Mutations in an antibody Fv against intraflagellar transport protein 122 homolog

Target, intraflagellar transport protein 122 homolog from Dreissena polymorpha: MLLCFAVWKCAVSPTGDRLYITDNWHDKLLTLAREGTLLATYTDPALWRPVGLHVTPAGQVLVCGAWSDTVLQVGWKGKSKLATLATREDGVSDPESVYYSSTTSSIIVGQRWDNNILVYRVE

Starting Fv, with heavy (HC) and light (LC) chains each numbered sequentially: VH: QVQLVQSGAEVKKPGSSVKVSCKASGGSFDDYAFHWVRQAPGQGLEWIGRIEPEIVNTNYNQKFKGRATITADKSTSTAYMELSSLRSEDTAVYYCARLYRVGGHRRFYWGQGTLVTVSS VL: QIQLTQSPSSLSASVGDRVTITCSASSSSLLFYWYQQKPGKAPKAWIYYATNLESGVPSRFSGSGSGTDYTLTISSLQPEDFATYYCQQSNAGGDTFGGGTKVEIK

This is the structural model for those sequences.
């Protein structure tokens, strides 16, 4: 049952027509239509135990792999990786949250075991 | 201190099954993954699969899908690996290894190994 | 599925020699580890996250590399370093081990 220990995050597309959900039990990013129809299932060896999820103003999906120490950018259809935005070489460790700030053109990453946040400029 | 104690050696006939246990102490059982690895005499290490007990998520080497079953029992802090339809080439030392978090790093600890001999 | 190719499969060297073992991945790996195994014993964790020495590992050992190419180096080989060394990667798809490198002392 998902009710006891699952940590699922969800986010809505800018237009409200899509839902994105991290399924950290099965290492998936799910994309659903507004009515709940499953549109895509995304998996990646670099997306291990996905947790943090954020949809940019452009409708692109940012997702953290907590056990892979990665932040990935997935396309709005939820089917393909557009980029690997940050890795352990960039200082990422056990990422749990990600946010895109249009004000600073930056990706902000929160980490589970560290009170520091990571900030990456996107230009 | 993380410790892993495996069940004792077994002698099995071809066609039978074996179930090896791995009891963990120290650290939280739910925060870790258990991996199963075997090593045939004179051979290298071969990954069988893993389980993440907190979420009961399993992942198998394709070679062992259909024959290997990895489970965990939270109440006893024990992981299990069952291999069915045994053949002589399954004779090996079977290890459990635990992946756990220390200071933001994921590190492995290994059990002592369990010799499984398959002979008629 | 990532495959790991260790090289060489075995080597003989003298005490004091610099020894280099390589491990090449078929695609970029995520979590990368080295193990030391002596005959009749379980593998011992040796290097984690490619470069970090486990507790009790002598400073003559070092690990390097990222992406697809990784190296374990022993700067001055000692008699107790006789062992087989394995590389390993872990990712969301599972684990892979290299074939091992047996280090023999002349």
């Amino acid at each position: 049952m998902l009710l006891c220990f699952a940590v699922w995050k969800c986010a809505v597309s800018p237009t409200g027509d899509r839902l994105y959900i991290t399924d950290n039990w099965h290492d998936k990013l799910l994309t659903l239509a507004r009515e709940g129809t499953l549109l895509a299932t995304y998996t990646d060896p670099a997306l291990w135990r996905p947790v943090g999820l954020h949809v940019t103003p452009a409708g692109q999906v940012l997702v953290c792999g907590a056990w892979s120490d990665t932040v990935l950018q997935v396309g709005w259809k939820g089917k393909s990786k557009l980029a690997t935005l940050a890795t352990r070489e960039d200082g990422v460790s056990d990422p749990e949250s990600v946010y895109y700030s249009s004000t600073t053109s930056s990706i902000i990453v929160g980490q589970r075991w560290d009170n520091n946040i990571l900030v990456y400029r996107v230009e | 201190q993380v410790q892993l104690v495996q069940s004792g050696a077994e002698v099995k006939k071809p066609g039978s099954s074996v179930k090896v246990s791995c009891k963990a102490s120290g650290g939280s059982f739910d925060d870790y993954a258990f991996h199963w690895v075997r090593q045939a005499p004179g051979q290298g290490l071969e990954w069988i699969g893993r389980i993440e007990p907190e979420i009961v998520n399993t992942n198998y080497n394709q070679k062992f899908k259909g024959r290997a079953t990895i489970t965990a029992d939270k109440s006893t802090s024990t992981a299990y690996m069952e291999l069915s339809s045994l053949r002589s080439e399954d004779t090996a030392v079977y290890y459990c290894a635990r992946l756990y978090r220390v200071g933001g790093h994921r590190r492995f600890y290994w059990g002592q190994g369990t010799l499984v001999t398959v002979s008629s | 599925q990532i495959q790991l190719t260790q090289s060489p499969s075995s080597l003989s060297a003298s005490v004091g020699d610099r020894v280099t073992i390589t491990c090449s991945a078929s695609s970029s790996s995520l979590l990368f580890y080295w193990y030391q195994q002596k005959p009749g014993k379980a593998p011992k964790a040796w290097i984690y996250y490619a470069t970090n020495l486990e507790s009790g590992v002598p400073s003559r050992f070092s690990g390097s590399g990222s992406g697809t190419d990784y190296t374990l180096t022993i700067s001055s080989l000692q008699p107790e370093d006789f062992a087989t060394y394995y590389c390993q990667q872990s990712n969301a798809g599972g684990d892979t081990f290299g074939g091992g490198t047996k280090v023999e002392i002349k």

All structures and effects described here came from a structure prediction model, and binding was never measured.

Mutant 1. HC D31→Y + HC N57→K likely made the Fv a tighter binder than the starting design, by prediction. In CDR-H1, the aspartate had only grazed target W67, whereas tyrosine hydrogen-bonded to target W67 and D94 and lay against W67, R112 and W113. In CDR-H2, lysine turned a hydrogen bond with target D27 into a salt bridge. Aromatic packing and charge pairing may both have helped, and the pair became the baseline.

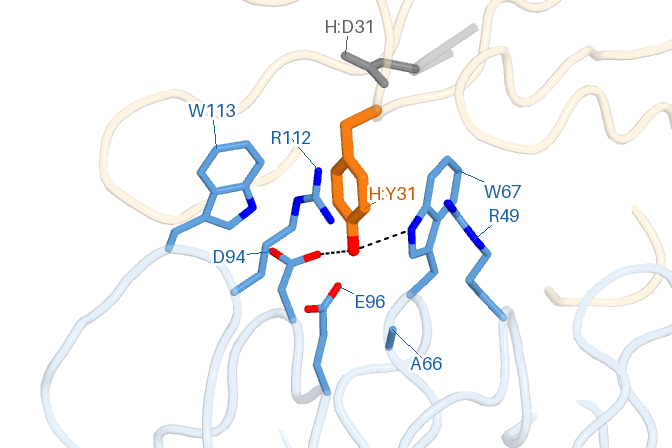
HC D31→Y near target W67, D94, R112 and W113, with the old side chain gray, the new one orange and target residues blue. Throughout, dashed lines are the polar contacts of just the one model drawn; the text counts only contacts that most of the models share.

Mutant 2. With HC R106→N, the Fv ended up binding worse in the model. The CDR-H3 arginine had rested on target W67 and formed salt bridges with target D69 and D94. Asparagine scarcely reached W67 and, being short and neutral, was probably a poor partner for these acids. Arginine was retained.

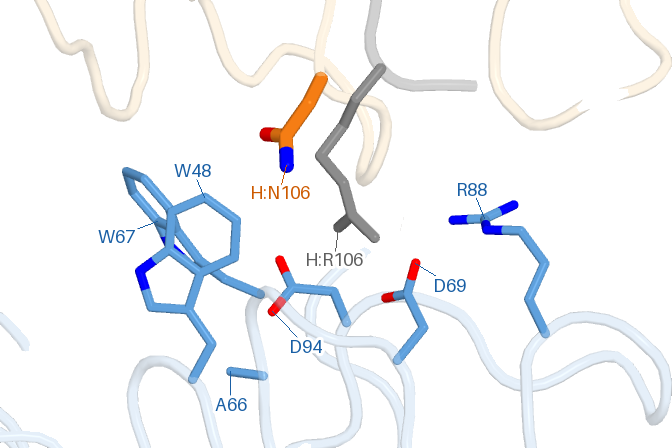
HC R106→N near target W67, D69 and D94.

Mutant 3. The net result of HC E52→L + LC L31→V was much poorer predicted binding. HC E52 had hydrogen-bonded to target W48, paired with R49 and contacted W67, while LC L31 had leaned on target W48. The mutant could not be placed reliably on the target, so its contacts were unknown. Neither mutation was kept.

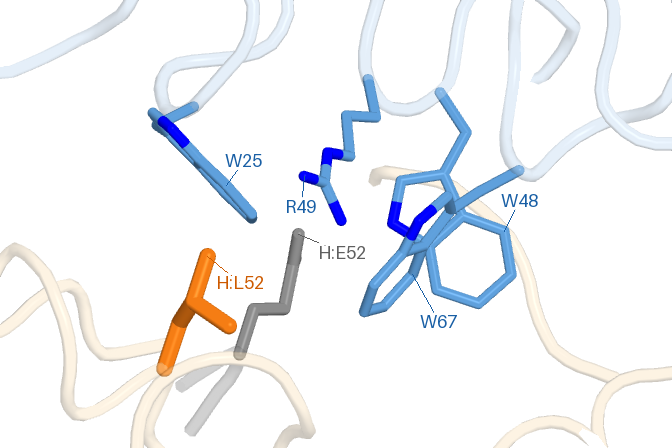
HC E52→L near target W48, R49 and W67.

Mutant 4. Given LC Y49→D + LC A92→I, the model expected essentially unaltered binding. In CDR-L2, aspartate replaced packing against target R88 with a salt bridge, possibly an even trade. In CDR-L3, isoleucine touched target D27 and W48 as alanine had. The baseline stayed unchanged.

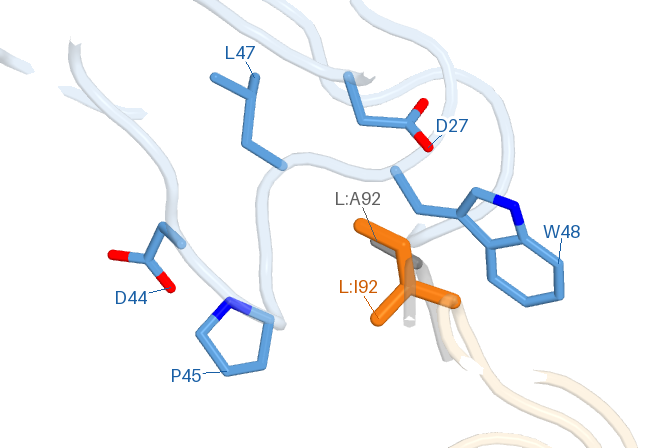
LC A92→I near target D27, P45 and W48.

Mutant 5. Once LC L30→Y + LC N91→Y was introduced, predicted binding became neither tighter nor weaker. LC Y30, in CDR-L1, kept leucine's contacts with target P45 and A46, lost those with W48 and S68, and added a backbone hydrogen bond to R88. LC position 91 remained marginal to the interface. The rings apparently offered no net advantage and were not adopted.

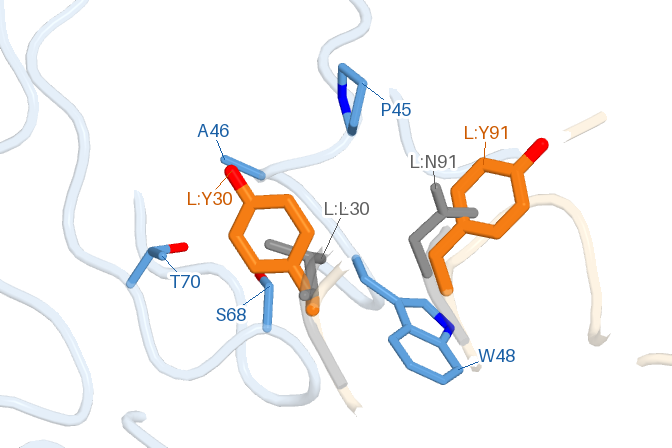
LC L30→Y + LC N91→Y near target P45, A46, W48 and S68.

Mutant 6. HC K57→V + LC Y49→Q was predicted to make the Fv a far looser binder than the baseline. No dependable complex emerged. Valine could not preserve the lysine's salt bridge to target D27, and glutamine removed the ring that had lain against target R88. Since mutant 4 tolerated losing that ring, the HC mutation seemed the likelier cause, although it was not isolated. Both were discarded.

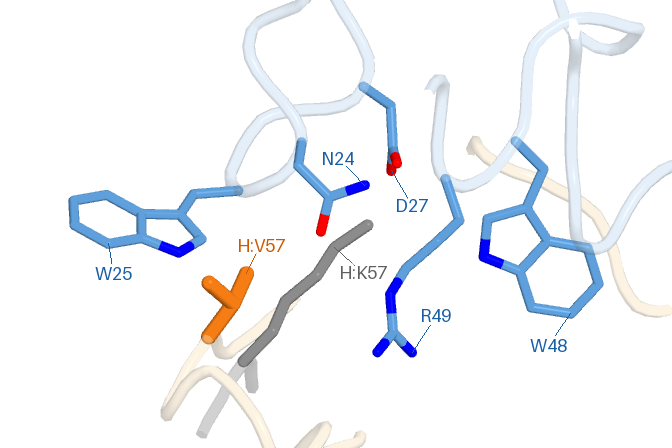
HC K57→V near target N24, W25 and D27.

Mutant 7. As for HC E54→W + LC L30→D, the Fv ended up binding far worse in the model, with no credible docked arrangement. The glutamate had formed salt bridges with target R49 and R112, and the leucine had covered target P45, A46, W48 and S68. Losing a complementary charge, placing an acid on a largely nonpolar patch, or both could have been responsible. The baseline was kept.

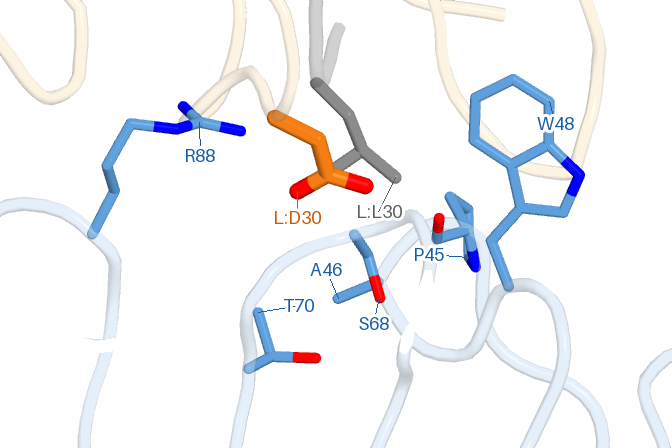
LC L30→D near target P45, A46, W48 and S68.

Mutant 8. HC R50→W came down to much poorer predicted binding. Both side chains contacted target W48, but elsewhere in CDR-H2, HC E54 lost its salt bridges to target R49 and R112, and HC I55 parted from R49. The bulky indole may have displaced the loop. It was not carried forward.

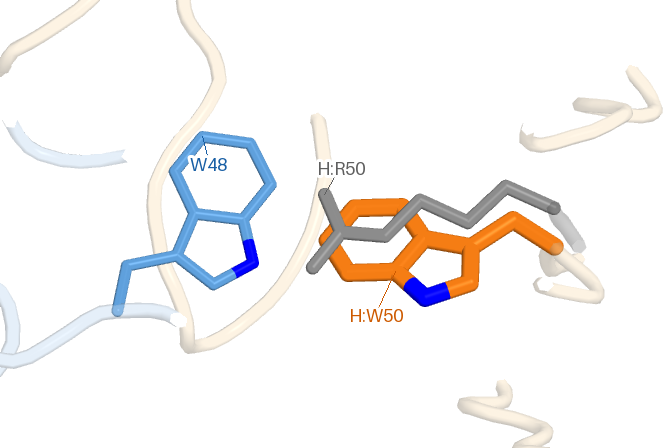
HC R50→W near target W48.

Mutant 9. Given HC I55→Q, the model expected diminished binding. Glutamine still touched target W25 and R49, but the contact with target N24 and a backbone hydrogen bond to W25 disappeared, as did the bridge from HC E54 to target R112. A branched hydrophobic side chain probably seated this loop better, and isoleucine stayed.

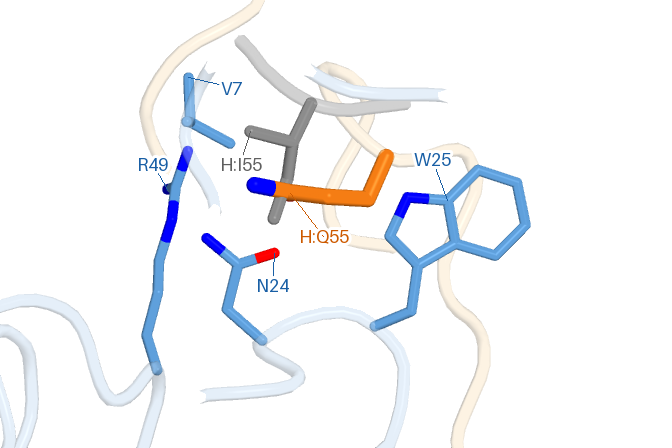
HC I55→Q near target N24, W25 and R49.

Mutant 10. Once HC Y32→V + LC L30→P was introduced, the Fv became a tighter binder in the model. Valine gave up tyrosine's packing with target W67 and W113 and its hydrogen bonds to D94 and W113. Proline kept only target A46 and S68. Elsewhere, HC L99 met target W48, and LC A92 regained a main-chain hydrogen bond with target P45. These mixed changes did not clearly explain the gain. Both mutations entered the baseline.

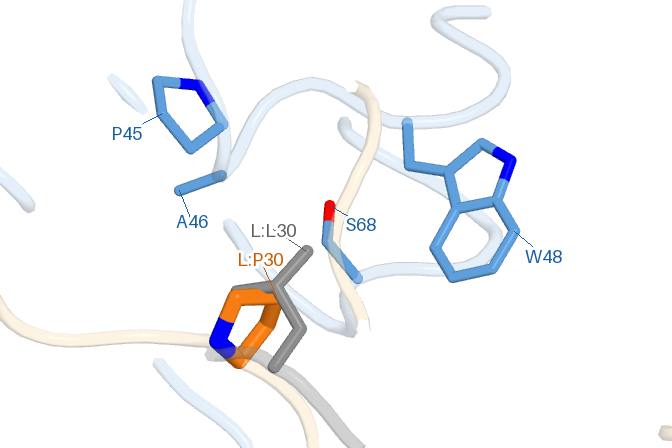
LC L30→P near target P45, A46, W48 and S68.

Mutant 11. HC E52→L alone likely made the Fv a far looser binder, according to the model, which found no reliable placement. Leucine could supply neither glutamate's hydrogen bond to target W48 nor its salt bridge to target R49. This suggested that the same mutation could have sufficed for the loss in mutant 3. Glutamate was retained.

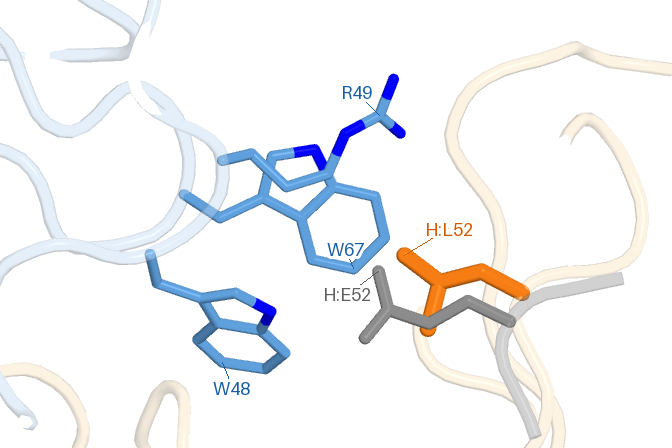
HC E52→L beside target W48, R49 and W67.

Mutant 12. With LC P30→A, the Fv ended up with about the same predicted binding. Alanine held target S68 but released A46, while LC S90 gained contact with target W48. The proline ring therefore seemed dispensable, although it remained in the baseline.

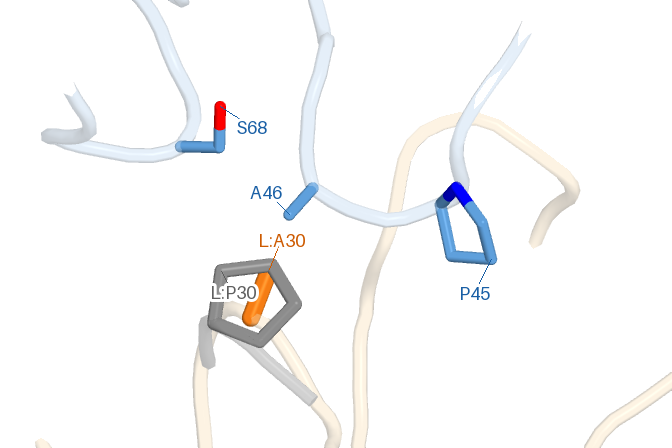
LC P30→A near target P45, A46 and S68.

Mutant 13. The upshot of LC L31→I was improved predicted binding. Leucine had rested against target W48, whereas isoleucine only brushed W48 and W67. In CDR-H3, HC R101 and HC H105 gained packing with target D94 and R88, respectively, while HC Y31 traded contacts with target W67 and D94 for a hydrogen bond to R112. The benefit may thus have been indirect. The mutation joined the baseline.

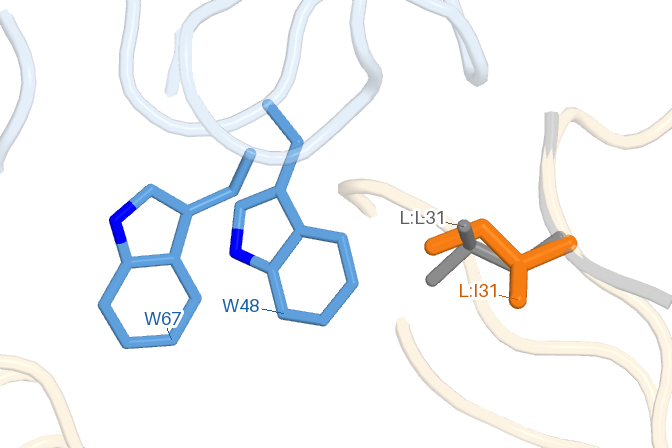
LC L31→I near target W48 and W67.

Mutant 14. Given HC V32→D, the model expected improved binding. Neither side chain made more than glancing contact with target W67. However, HC A33 settled against W67, HC E54 recovered its salt bridge to target R112 as HC Y31 lost its hydrogen bond there, and LC P30 reached target P45. Aspartate perhaps acted by repositioning the loops, and it was kept.

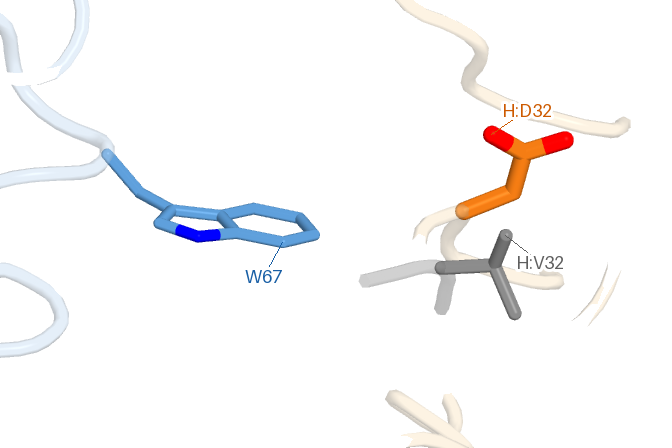
HC V32→D near target W67.

The best design carried HC D31→Y + HC Y32→D + HC N57→K + LC L30→P + LC L31→I and was predicted to bind far better than the starting Fv.

Final sequence: VH: QVQLVQSGAEVKKPGSSVKVSCKASGGSFDYDAFHWVRQAPGQGLEWIGRIEPEIVKTNYNQKFKGRATITADKSTSTAYMELSSLRSEDTAVYYCARLYRVGGHRRFYWGQGTLVTVSS VL: QIQLTQSPSSLSASVGDRVTITCSASSSSPIFYWYQQKPGKAPKAWIYYATNLESGVPSRFSGSGSGTDYTLTISSLQPEDFATYYCQQSNAGGDTFGGGTKVEIK

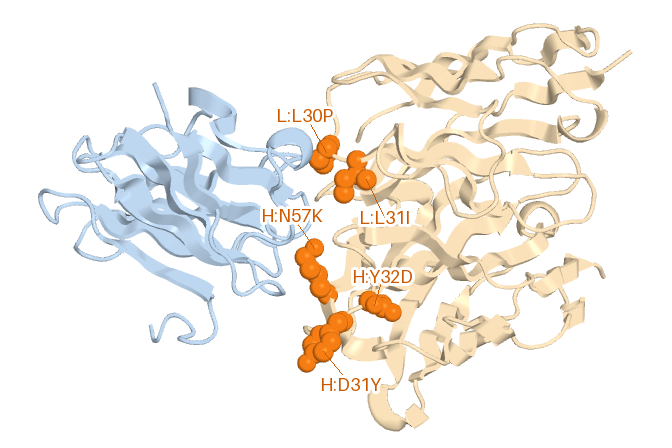
The final complex, with the target pale blue, the Fv pale orange and side chains differing from the start as orange spheres.

Overall, the predictions favored complementary charges arranged around the target's tryptophans, supplied mostly by the heavy chain. In CDR-H2, this meant acids at HC 52 and 54 facing target R49, the latter also reaching R112, a hydrophobic HC 55 against target W25, and lysine at HC 57 opposite target D27. Arginines at HC 101 and 106 paired with target D94 while contacting W113 and W67, respectively, and tyrosine at HC 31 also met target W113. Of these positions, only HC 52, 55 and 106 were tested singly.

The light chain covered target P45, W48 and R88 and accepted more variety, including proline or alanine at LC 30. Isoleucine at LC 31 and aspartate at HC 32 were preferred despite little direct contact. The predictions argued against leucine at HC 52, tryptophan in place of HC R50, glutamine at HC 55 and asparagine at HC 106. On the weaker evidence of paired mutations, they also disfavored hydrophobic replacements at HC 54 or 57 and an acid at LC 30.